# Shaping an antibody to an HPr protein

A glutamate near the end of a helix sits at the centre of a mixed polar and hydrophobic site on our target, an HPr family phosphocarrier protein from Marinococcus. The binder is an antibody Fv. All structures and binding outcomes here come from computation, not measurement.

Target sequence: MREVIVNIDSKQTISELSNLLQPFKAEVYLRKASEGNVQEINLKSFLGLVSTRLENGERVYLLAEGEDKEKALDAVEEYLS

Starting antibody: VH: EVQLVQSGAEVKKPGASVKVSCKASGYYFIFFSMYWVRQAPGQGLEWIGEIKPADGETNFNEKFKSRATLTVDTSTSTAYLELSSLRSEDTAVYYCARGRHMKYWGQGTLVTVSS VL: DIQMTQSPSSLSASVGDRVTITCKASQNVEYLVAWFQQKPGKAPKGLIRSASLLNSGVPSRFSGSGSGTDFTLTISSLQPEDFATYYCQQSYSIPWTFGQGTKVEIK

Structure prediction before any mutation:
């Protein structure tokens, strides 16, 4: 599990994460608090991403499974922070 | 394993240019910004600028903007810093560092500018 | 440019001591602060990202805190390998700037 504090600029969109993750075999998930609950999003799922809102300063948690999970987590961390 | 291997030490005269290379391995080069930082002997760290390998976008410390050029060659996963119109105060170790948090650094390249 | 001012400039401490280094930004940088360790003759190494998040492979005795203008790096129990110079750095606005450094010496 990898912790990230969100810091993205106005040119970035969360939905681009599905494209960023295309070369990776790992499945990558994001967990965040949402309206008093825990939300988990599959970052390879475009539909999941378009319904997700992230705000700068928000603390989120990244999880991954697969042989290249550390490289995929590095790329997502770079994108979101 | 992430590695950043820089070119060797350089000795230059005032007014010359220097080009330092930083060869990256162990990760997908285009996903991470490359940063350049220098350290004069016995001094602290000074941020020069960044380059985004995906599109070549650069951001500079204005102090260096007129003399510094940052480039990448994505086919060799190599970043370059070129600094022109060298002065004695440009004598420093020049570092490349990967990513917005600069977790991984090259070994440094000593550039000495003397008459 | 945003000035980052570290305190102290140097300190001497014994193995096992709790060491605290502070960094003050000349304006609000939110949480966008990193901490680096540099040993003589070596490149810096990233310890802390986003003010408080420990980089992977960094010993858990290192911790960071703060937001806005006041930031702290803490070493809970100083080890012999922690003899180094420590730098804070803001990434809130260009140019990114470093503190002047804090040299930690073993007593």
């Amino acid at each position: 599990m990898r912790e990230v504090i969100v810091n993205i600029d106005s040119k970035q969109t969360i939905s681009e994460l599905s494209n960023l993750l295309q070369p990776f075999k790992a499945e990558v998930y994001l967990r965040k608090a949402s309206e008093g609950n825990v939300q988990e999003i599959n970052l390879k799922s475009f539909l999941g991403l378009v319904s997700t809102r992230l705000e700068n300063g928000e603390r989120v948690y990244l999880l991954a499974e697969g042989e290249d999970k550390e490289k995929a987590l590095d790329a997502v961390e770079e994108y979101l922070s | 394993e992430v590695q950043l291997v820089q070119s060797g030490a350089e000795v230059k005269k005032p007014g010359a240019s220097v080009k330092v290379s930083c060869k990256a391995s162990g990760y997908y080069f285009i996903f991470f910004s490359m940063y350049w930082v220098r350290q004069a002997p016995g001094q602290g760290l000074e941020w020069i600028g960044e380059i985004k390998p995906a599109d070549g976008e650069t951001n500079f410390n204005e102090k260096f903007k007129s003399r510094a050029t940052l480039t990448v060659d994505t086919s060799t996963s190599t970043a370059y810093l070129e600094l022109s119109s060298l002065r004695s105060e440009d004598t420093a170790v020049y570092y490349c560092a990967r990513g917005r948090h600069m977790k991984y650094w090259g070994q440094g390249t000593l550039v000495t500018v003397s008459s | 440019d945003i000035q980052m001012t570290q305190s102290p400039s140097s300190l001497s401490a014994s193995v096992g001591d709790r060491v605290t280094i502070t960094c003050k930004a000349s304006q609000n940088v939110e949480y966008l602060v990193a901490w680096f360790q540099q040993k003589p003759g070596k490149a810096p190494k990233g310890l802390i990202r986003s003010a408080s998040l420990l980089n992977s492979g960094v010993p858990s005795r290192f911790s960071g805190s703060g937001s806005g203008t006041d930031f702290t790096l803490t070493i809970s129990s100083l080890q012999p390998e922690d003899f180094a110079t420590y730098y804070c750095q803001q990434s809130y606005s260009i140019p990114w700037t470093f503190g002047q450094g804090t040299k930690v010496e073993i007593k």

HC and LC mark the antibody's heavy and light chains, each numbered sequentially; residues with neither mark belong to the target. Each design alters the parent, the best sequence up to that point.

## Design 1

Is HC Gly26Asp + HC Arg100Lys positive, negative or null for affinity? Positive, the prediction says. In CDR-H3, HC Lys100 keeps the arginine's contacts with Glu78 and Ser81 and adds a hydrogen bond to the Glu78 backbone, perhaps because its compact amine fits the helix end. HC Asp26, like the glycine, only grazes Lys71, while HC Tyr28 gains packing on Pro23. The replacements share the credit and enter the parent together.

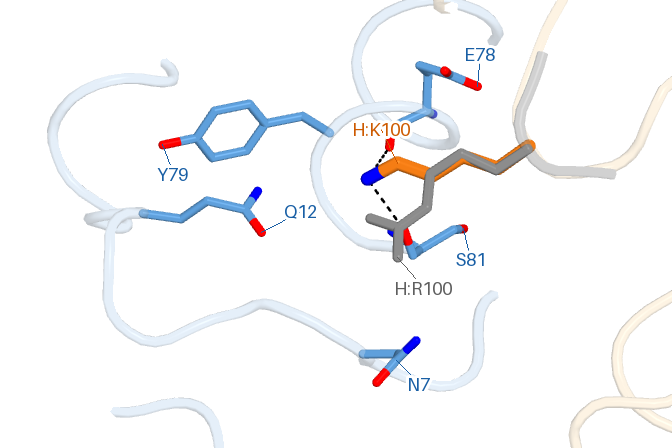
HC Arg100Lys near Glu78 and Ser81, with the old side chain gray, the new one orange and target residues blue. These views use one predicted model apiece and draw its polar contacts as dashes; the discussion ignores those that don't recur across predictions.

## Design 2

Does HC Phe32Lys + LC Ser50Met improve complementarity with the target? No, predicted binding worsens sharply, and no reliable pose emerges. HC Phe32 in CDR-H1 lies against Asp74, Ala75 and Glu78, and a flexible, charged lysine may poorly imitate its flat ring. Methionine also adds bulk in CDR-L2, where LC Ser50 skims Ile5. Either could be responsible.

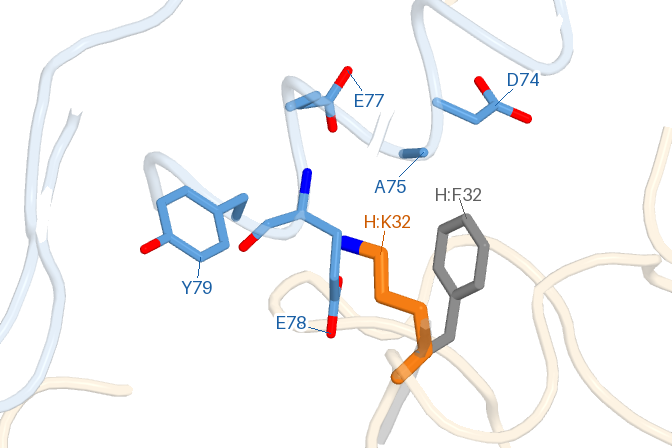
HC Phe32Lys laid onto the parent's pose, beside Asp74, Ala75 and Glu78.

## Design 3

Is binding preserved in the HC Ser33Arg variant? Preserved and improved, by prediction, so this becomes the parent. Both residues hydrogen-bond to Glu78 through their own backbone, and the arginine makes no salt bridge. LC Tyr31 even loses its hydrogen bond to the Val6 backbone. The contacts leave this gain unexplained.

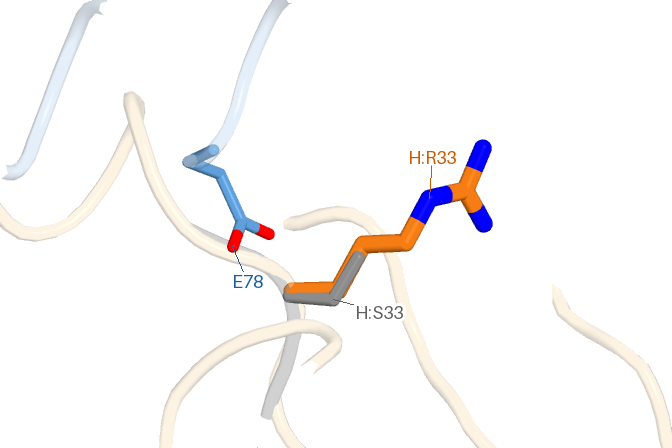
HC Ser33Arg beside Glu78.

## Design 4

What is the net effect of HC Tyr28Phe + HC Arg98Ser? A large loss in computed binding. Serine cannot replace the salt bridge from HC Arg98, in CDR-H3, to Asp74. The pose shifts: the ring at HC 28 leaves Pro23 and Phe24 and merely brushes Glu78, and hydrogen bonds from HC Arg33 to Glu78 and HC His101 to Glu77 disappear. The lost bridge is a plausible cause, though not an isolated one.

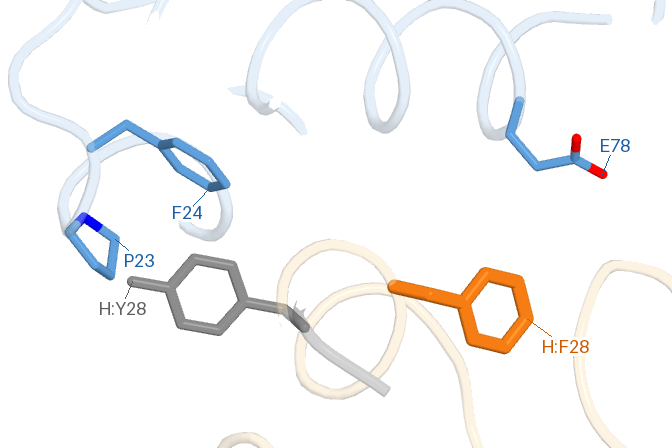
HC Tyr28Phe with Pro23, Phe24 and Glu78.

## Design 5

How does HC Phe31Tyr rate for affinity? Negative, most likely. This CDR-H1 ring moves from Pro23 and Phe24 to Leu20, Phe24 and Ala75, and its new hydroxyl finds no hydrogen bond on the target. HC Tyr28 trades Pro23 for Lys71, and the HC Arg98 bridge to Asp74 breaks. In this parent, the tyrosine seems to unsettle its neighbours.

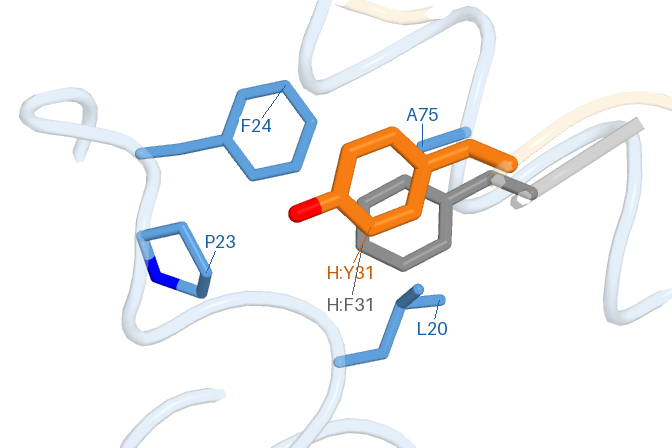
HC Phe31Tyr among Leu20, Pro23, Phe24 and Ala75.

## Design 6

Does HC Gly99Leu + LC Leu32Ile make a better fit? No, modelled binding is far weaker. LC Ile32 rests on Asn7 just as leucine does. In CDR-H3, HC Leu99 packs on Asp74 and Glu78, where glycine hardly makes contact, but HC Phe32 loses Glu78 and HC Arg98 loses its bridge. HC Asp26 and HC Tyr28 settle against Lys71, the tyrosine leaving Pro23 and bonding to Asp68. The added bulk may displace more useful contacts than it creates.

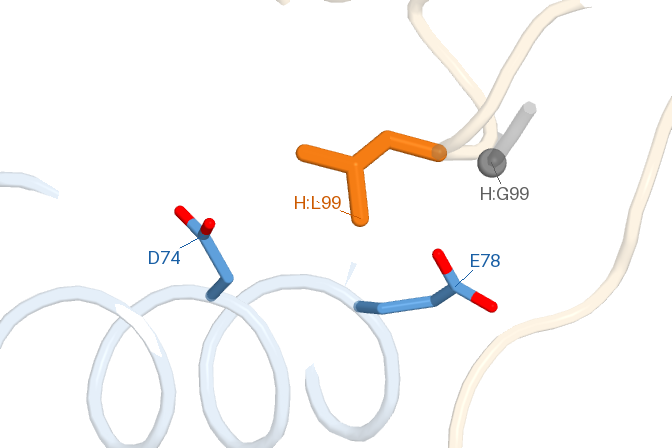
HC Gly99Leu beside Asp74 and Glu78.

## Design 7

Does binding survive HC Tyr28Phe + LC Ser50Ile? No, it is predicted to fall steeply, with no dependable pose. The first replacement strips the hydroxyl from a ring lying on Pro23 and Phe24; the second puts a branched side chain where serine already meets Ile5. Both positions also figure in earlier losses, but neither is changed alone, so blame remains open.

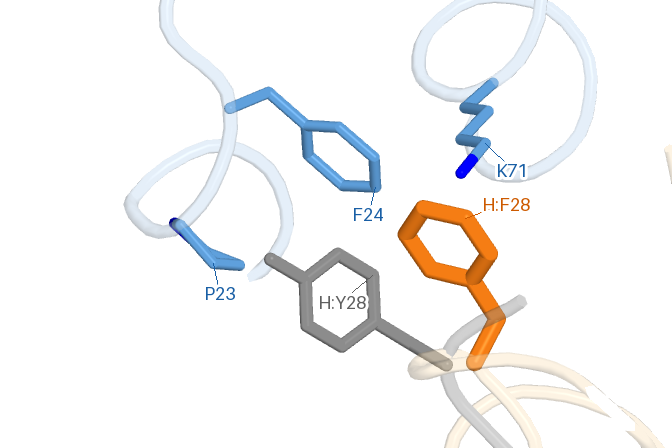
HC Tyr28Phe laid onto the parent's pose, near Pro23, Phe24 and Lys71.

## Design 8

What does HC Phe31Tyr + HC Arg33Asn do to binding overall? It brings a predicted net gain and makes a new parent. HC Tyr31 packs on Leu20 and Phe24 and now hydrogen-bonds to the Leu20 backbone, while HC Asn33 keeps the backbone bond to Glu78. Only HC 33 differs from design 5, so asparagine makes the difference, perhaps by letting the loop place the tyrosine hydroxyl well.

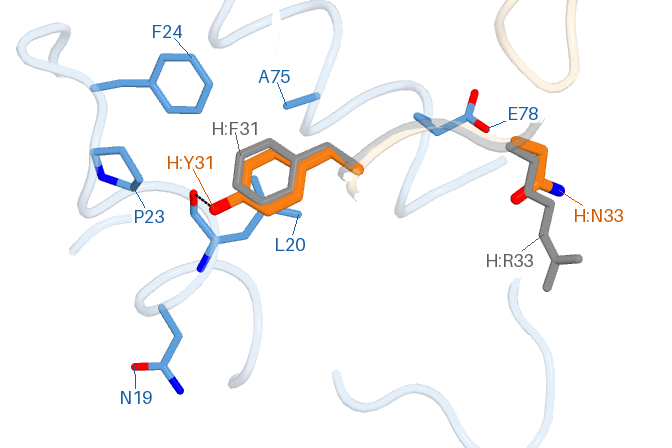
HC Phe31Tyr + HC Arg33Asn with Leu20, Phe24 and Glu78.

## Design 9

Is HC Arg98Glu + HC Gly99Ser positive, negative or null? Strongly negative for expected affinity. HC Ser99, like glycine, scarcely reaches Glu78. The reversed charge at HC 98 abandons Asp74 for a salt bridge with Lys71, which also draws in HC Val2 and bridges to HC Asp26. Meanwhile HC Asp26 loses its backbone bond to Lys71, HC Tyr31 its bond to Leu20, and HC Tyr28 its packing on Pro23. The new ion pairs apparently cannot compensate.

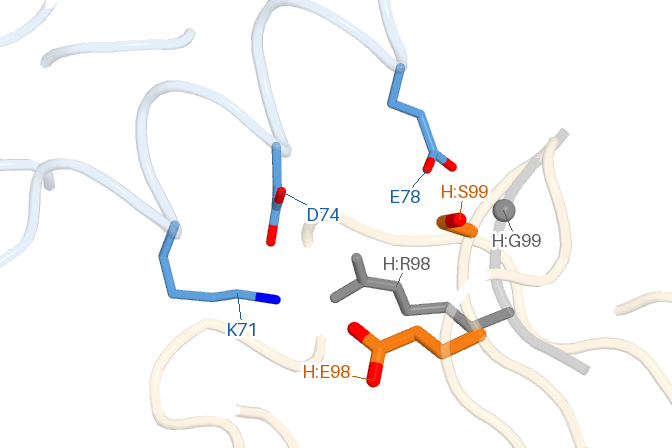
HC Arg98Glu + HC Gly99Ser with Lys71, Asp74 and Glu78.

## Design 10

Does HC Lys103Asn + LC Leu32His + LC Leu53Ile improve complementarity? Yes, predicted binding improves, and all three pass into the parent. HC Lys103 in CDR-H3 bridges to Asp74 but lies near the like-charged Arg2; neutral asparagine gives up both and lightly touches Glu77. LC His32 remains marginal to Asn7, and LC Ile53 keeps Glu3 and Ile5 but releases Val4. Relieved repulsion may help, though no replacement is tested separately.

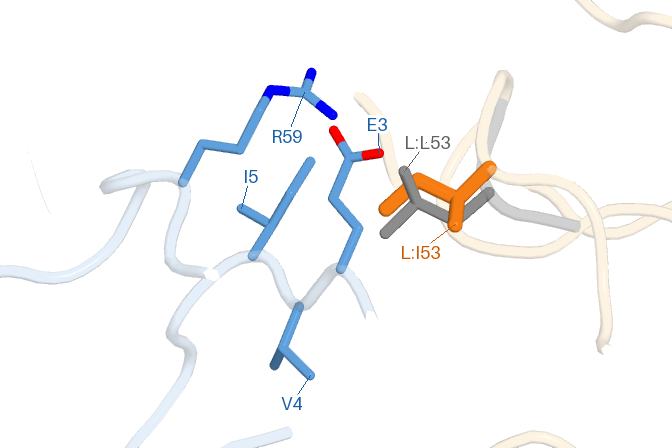
LC Leu53Ile beside Glu3, Val4 and Ile5.

## Design 11

Is binding preserved with HC Asp26Phe + HC Arg98His + LC Arg49Tyr? No, it is greatly reduced in the prediction, which yields no trustworthy pose. In the parent, HC Asp26 makes a backbone hydrogen bond to Lys71, HC Arg98 pairs with Asp74, and the framework residue LC Arg49 pairs with Glu77 and bonds to the Glu3 backbone. Losing both arginines probably leaves this acidic helix poorly matched.

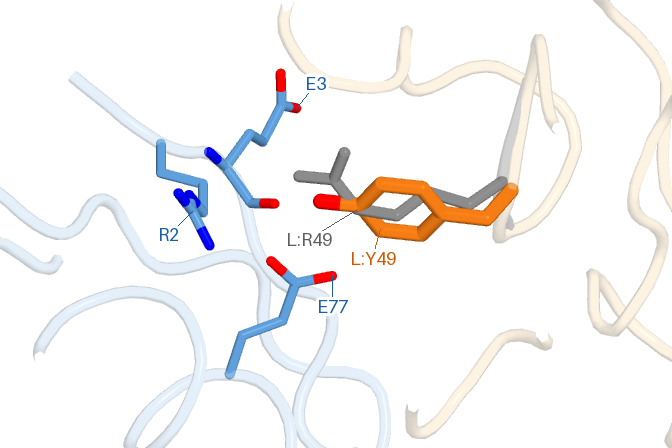
LC Arg49Tyr laid onto the parent's pose, near Arg2, Glu3 and Glu77.

## Design 12

What is the net effect of LC Tyr31His? Essentially none on computed binding, so the parent stays. Both rings pack on Ile5, suggesting that a smaller one is enough at this CDR-L1 position.

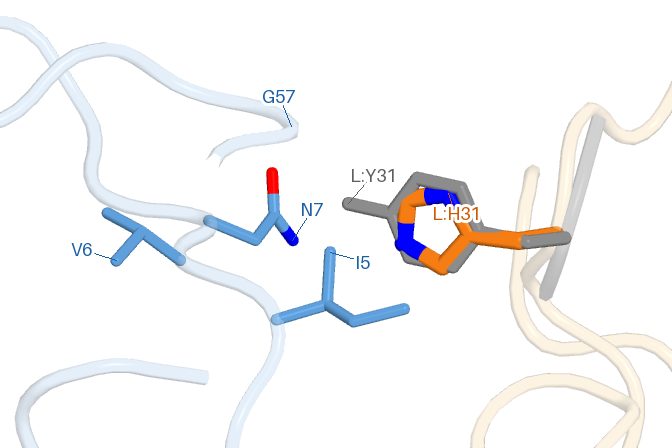
LC Tyr31His beside Ile5.

## Design 13

How does HC Tyr31Val + HC Phe32Leu rate for affinity? Heavily negative, most likely. HC Val31 reaches only Ala75, giving up Leu20 and Phe24, and HC Leu32 holds Asp74 and Glu78 but loses Ala75. HC Arg98 loses its bridge, although HC Tyr104 bonds to Asp74 and HC Tyr27 meets Lys71. Smaller aliphatic side chains seem unable to cover what the rings do.

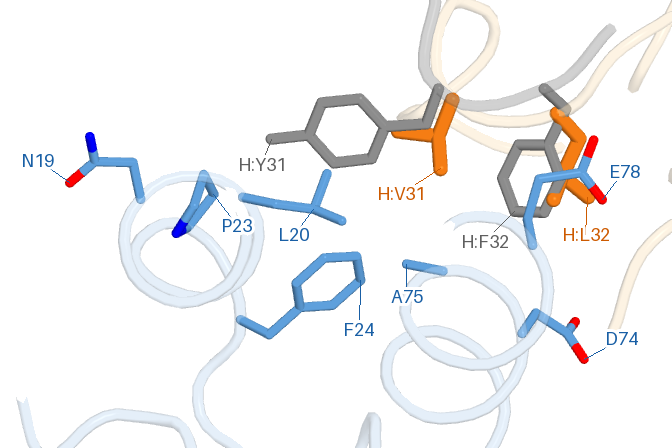
HC Tyr31Val + HC Phe32Leu with Leu20, Phe24, Asp74, Ala75 and Glu78.

## Design 14

Does HC Tyr31Asn + LC His32Leu suit the interface better? No, modelled binding worsens. HC Asn31 only brushes Leu20, Phe24, Ala75 and Glu78, losing the tyrosine's packing and hydrogen bond, although HC His101 gains contact with Ser81. LC 32 stays peripheral to Asn7, making the missing ring the likelier cause.

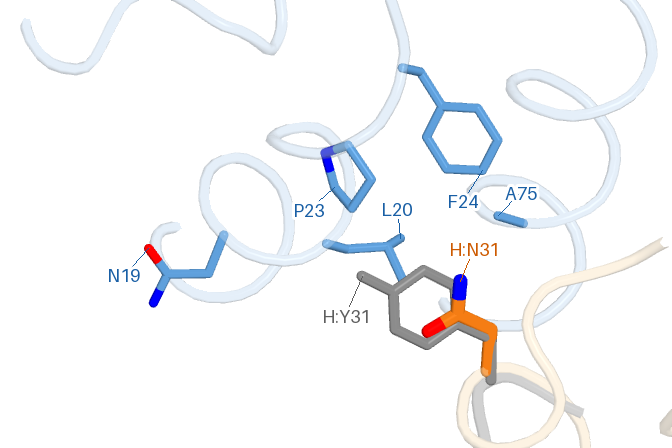
HC Tyr31Asn near Leu20, Phe24 and Ala75.

## Design 15

Is binding preserved in the LC Tyr31Trp variant? Yes, essentially preserved in the prediction, and the parent stands. Tryptophan keeps Ile5 and extends to Gly57, with no evident benefit from the extra surface.

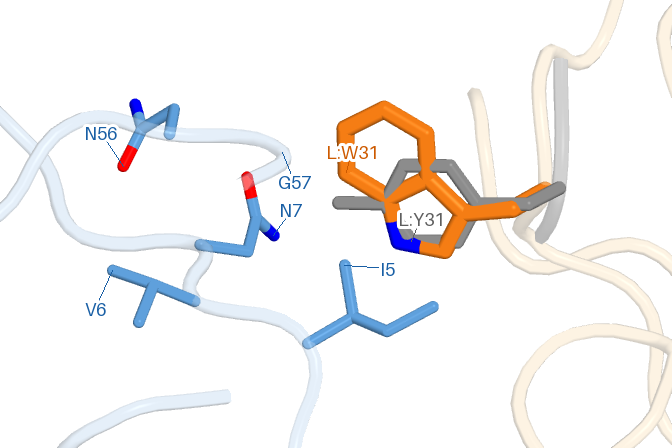
LC Tyr31Trp beside Ile5 and Gly57.

## What the target asks of a binder

Design 10 is the overall best, with a confidently modelled interface and far better predicted binding than the start. It carries HC Gly26Asp + Phe31Tyr + Ser33Asn + Arg100Lys + Lys103Asn and LC Leu32His + Leu53Ile.

Final antibody: VH: EVQLVQSGAEVKKPGASVKVSCKASDYYFIYFNMYWVRQAPGQGLEWIGEIKPADGETNFNEKFKSRATLTVDTSTSTAYLELSSLRSEDTAVYYCARGKHMNYWGQGTLVTVSS VL: DIQMTQSPSSLSASVGDRVTITCKASQNVEYHVAWFQQKPGKAPKGLIRSASILNSGVPSRFSGSGSGTDFTLTISSLQPEDFATYYCQQSYSIPWTFGQGTKVEIK

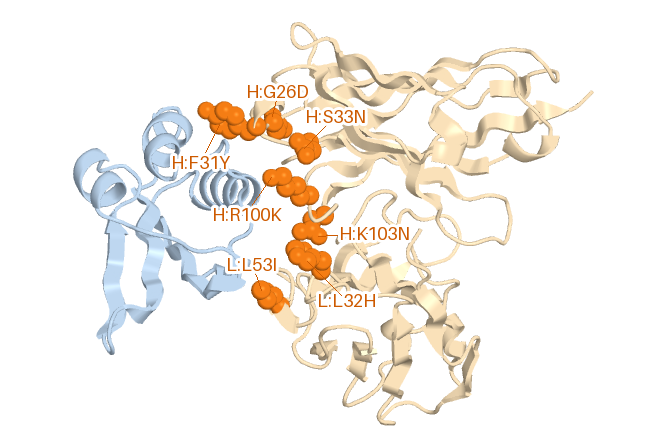
The final complex, with the target pale blue, the antibody pale orange and side chains that differ from the start as orange spheres.

The predictions favor aromatic rings in CDR-H1: HC Tyr28 on Pro23 and Phe24, HC Phe32 along the helix from Asp74 to Glu78, and HC Tyr31, accompanied by HC Asn33, on Leu20 and Phe24. They favor positive and polar partners for that acidic helix: HC Arg98 for Asp74, LC Arg49 and HC His101 for Glu77, and HC Lys100 for Glu78 and Ser81. Near Ile5, the best design keeps a small LC Ser50 and a hydrophobic LC Ile53, while LC 31 accepts rings of several sizes.

Above all, the predictions discourage disturbing the HC Arg98 bridge to Asp74, since every design that loses it fares worse. They also warn against removing the CDR-H1 rings, enlarging HC Gly99 or LC Ser50, and trading central contacts for Lys71, though most of these cautions rest on combined replacements.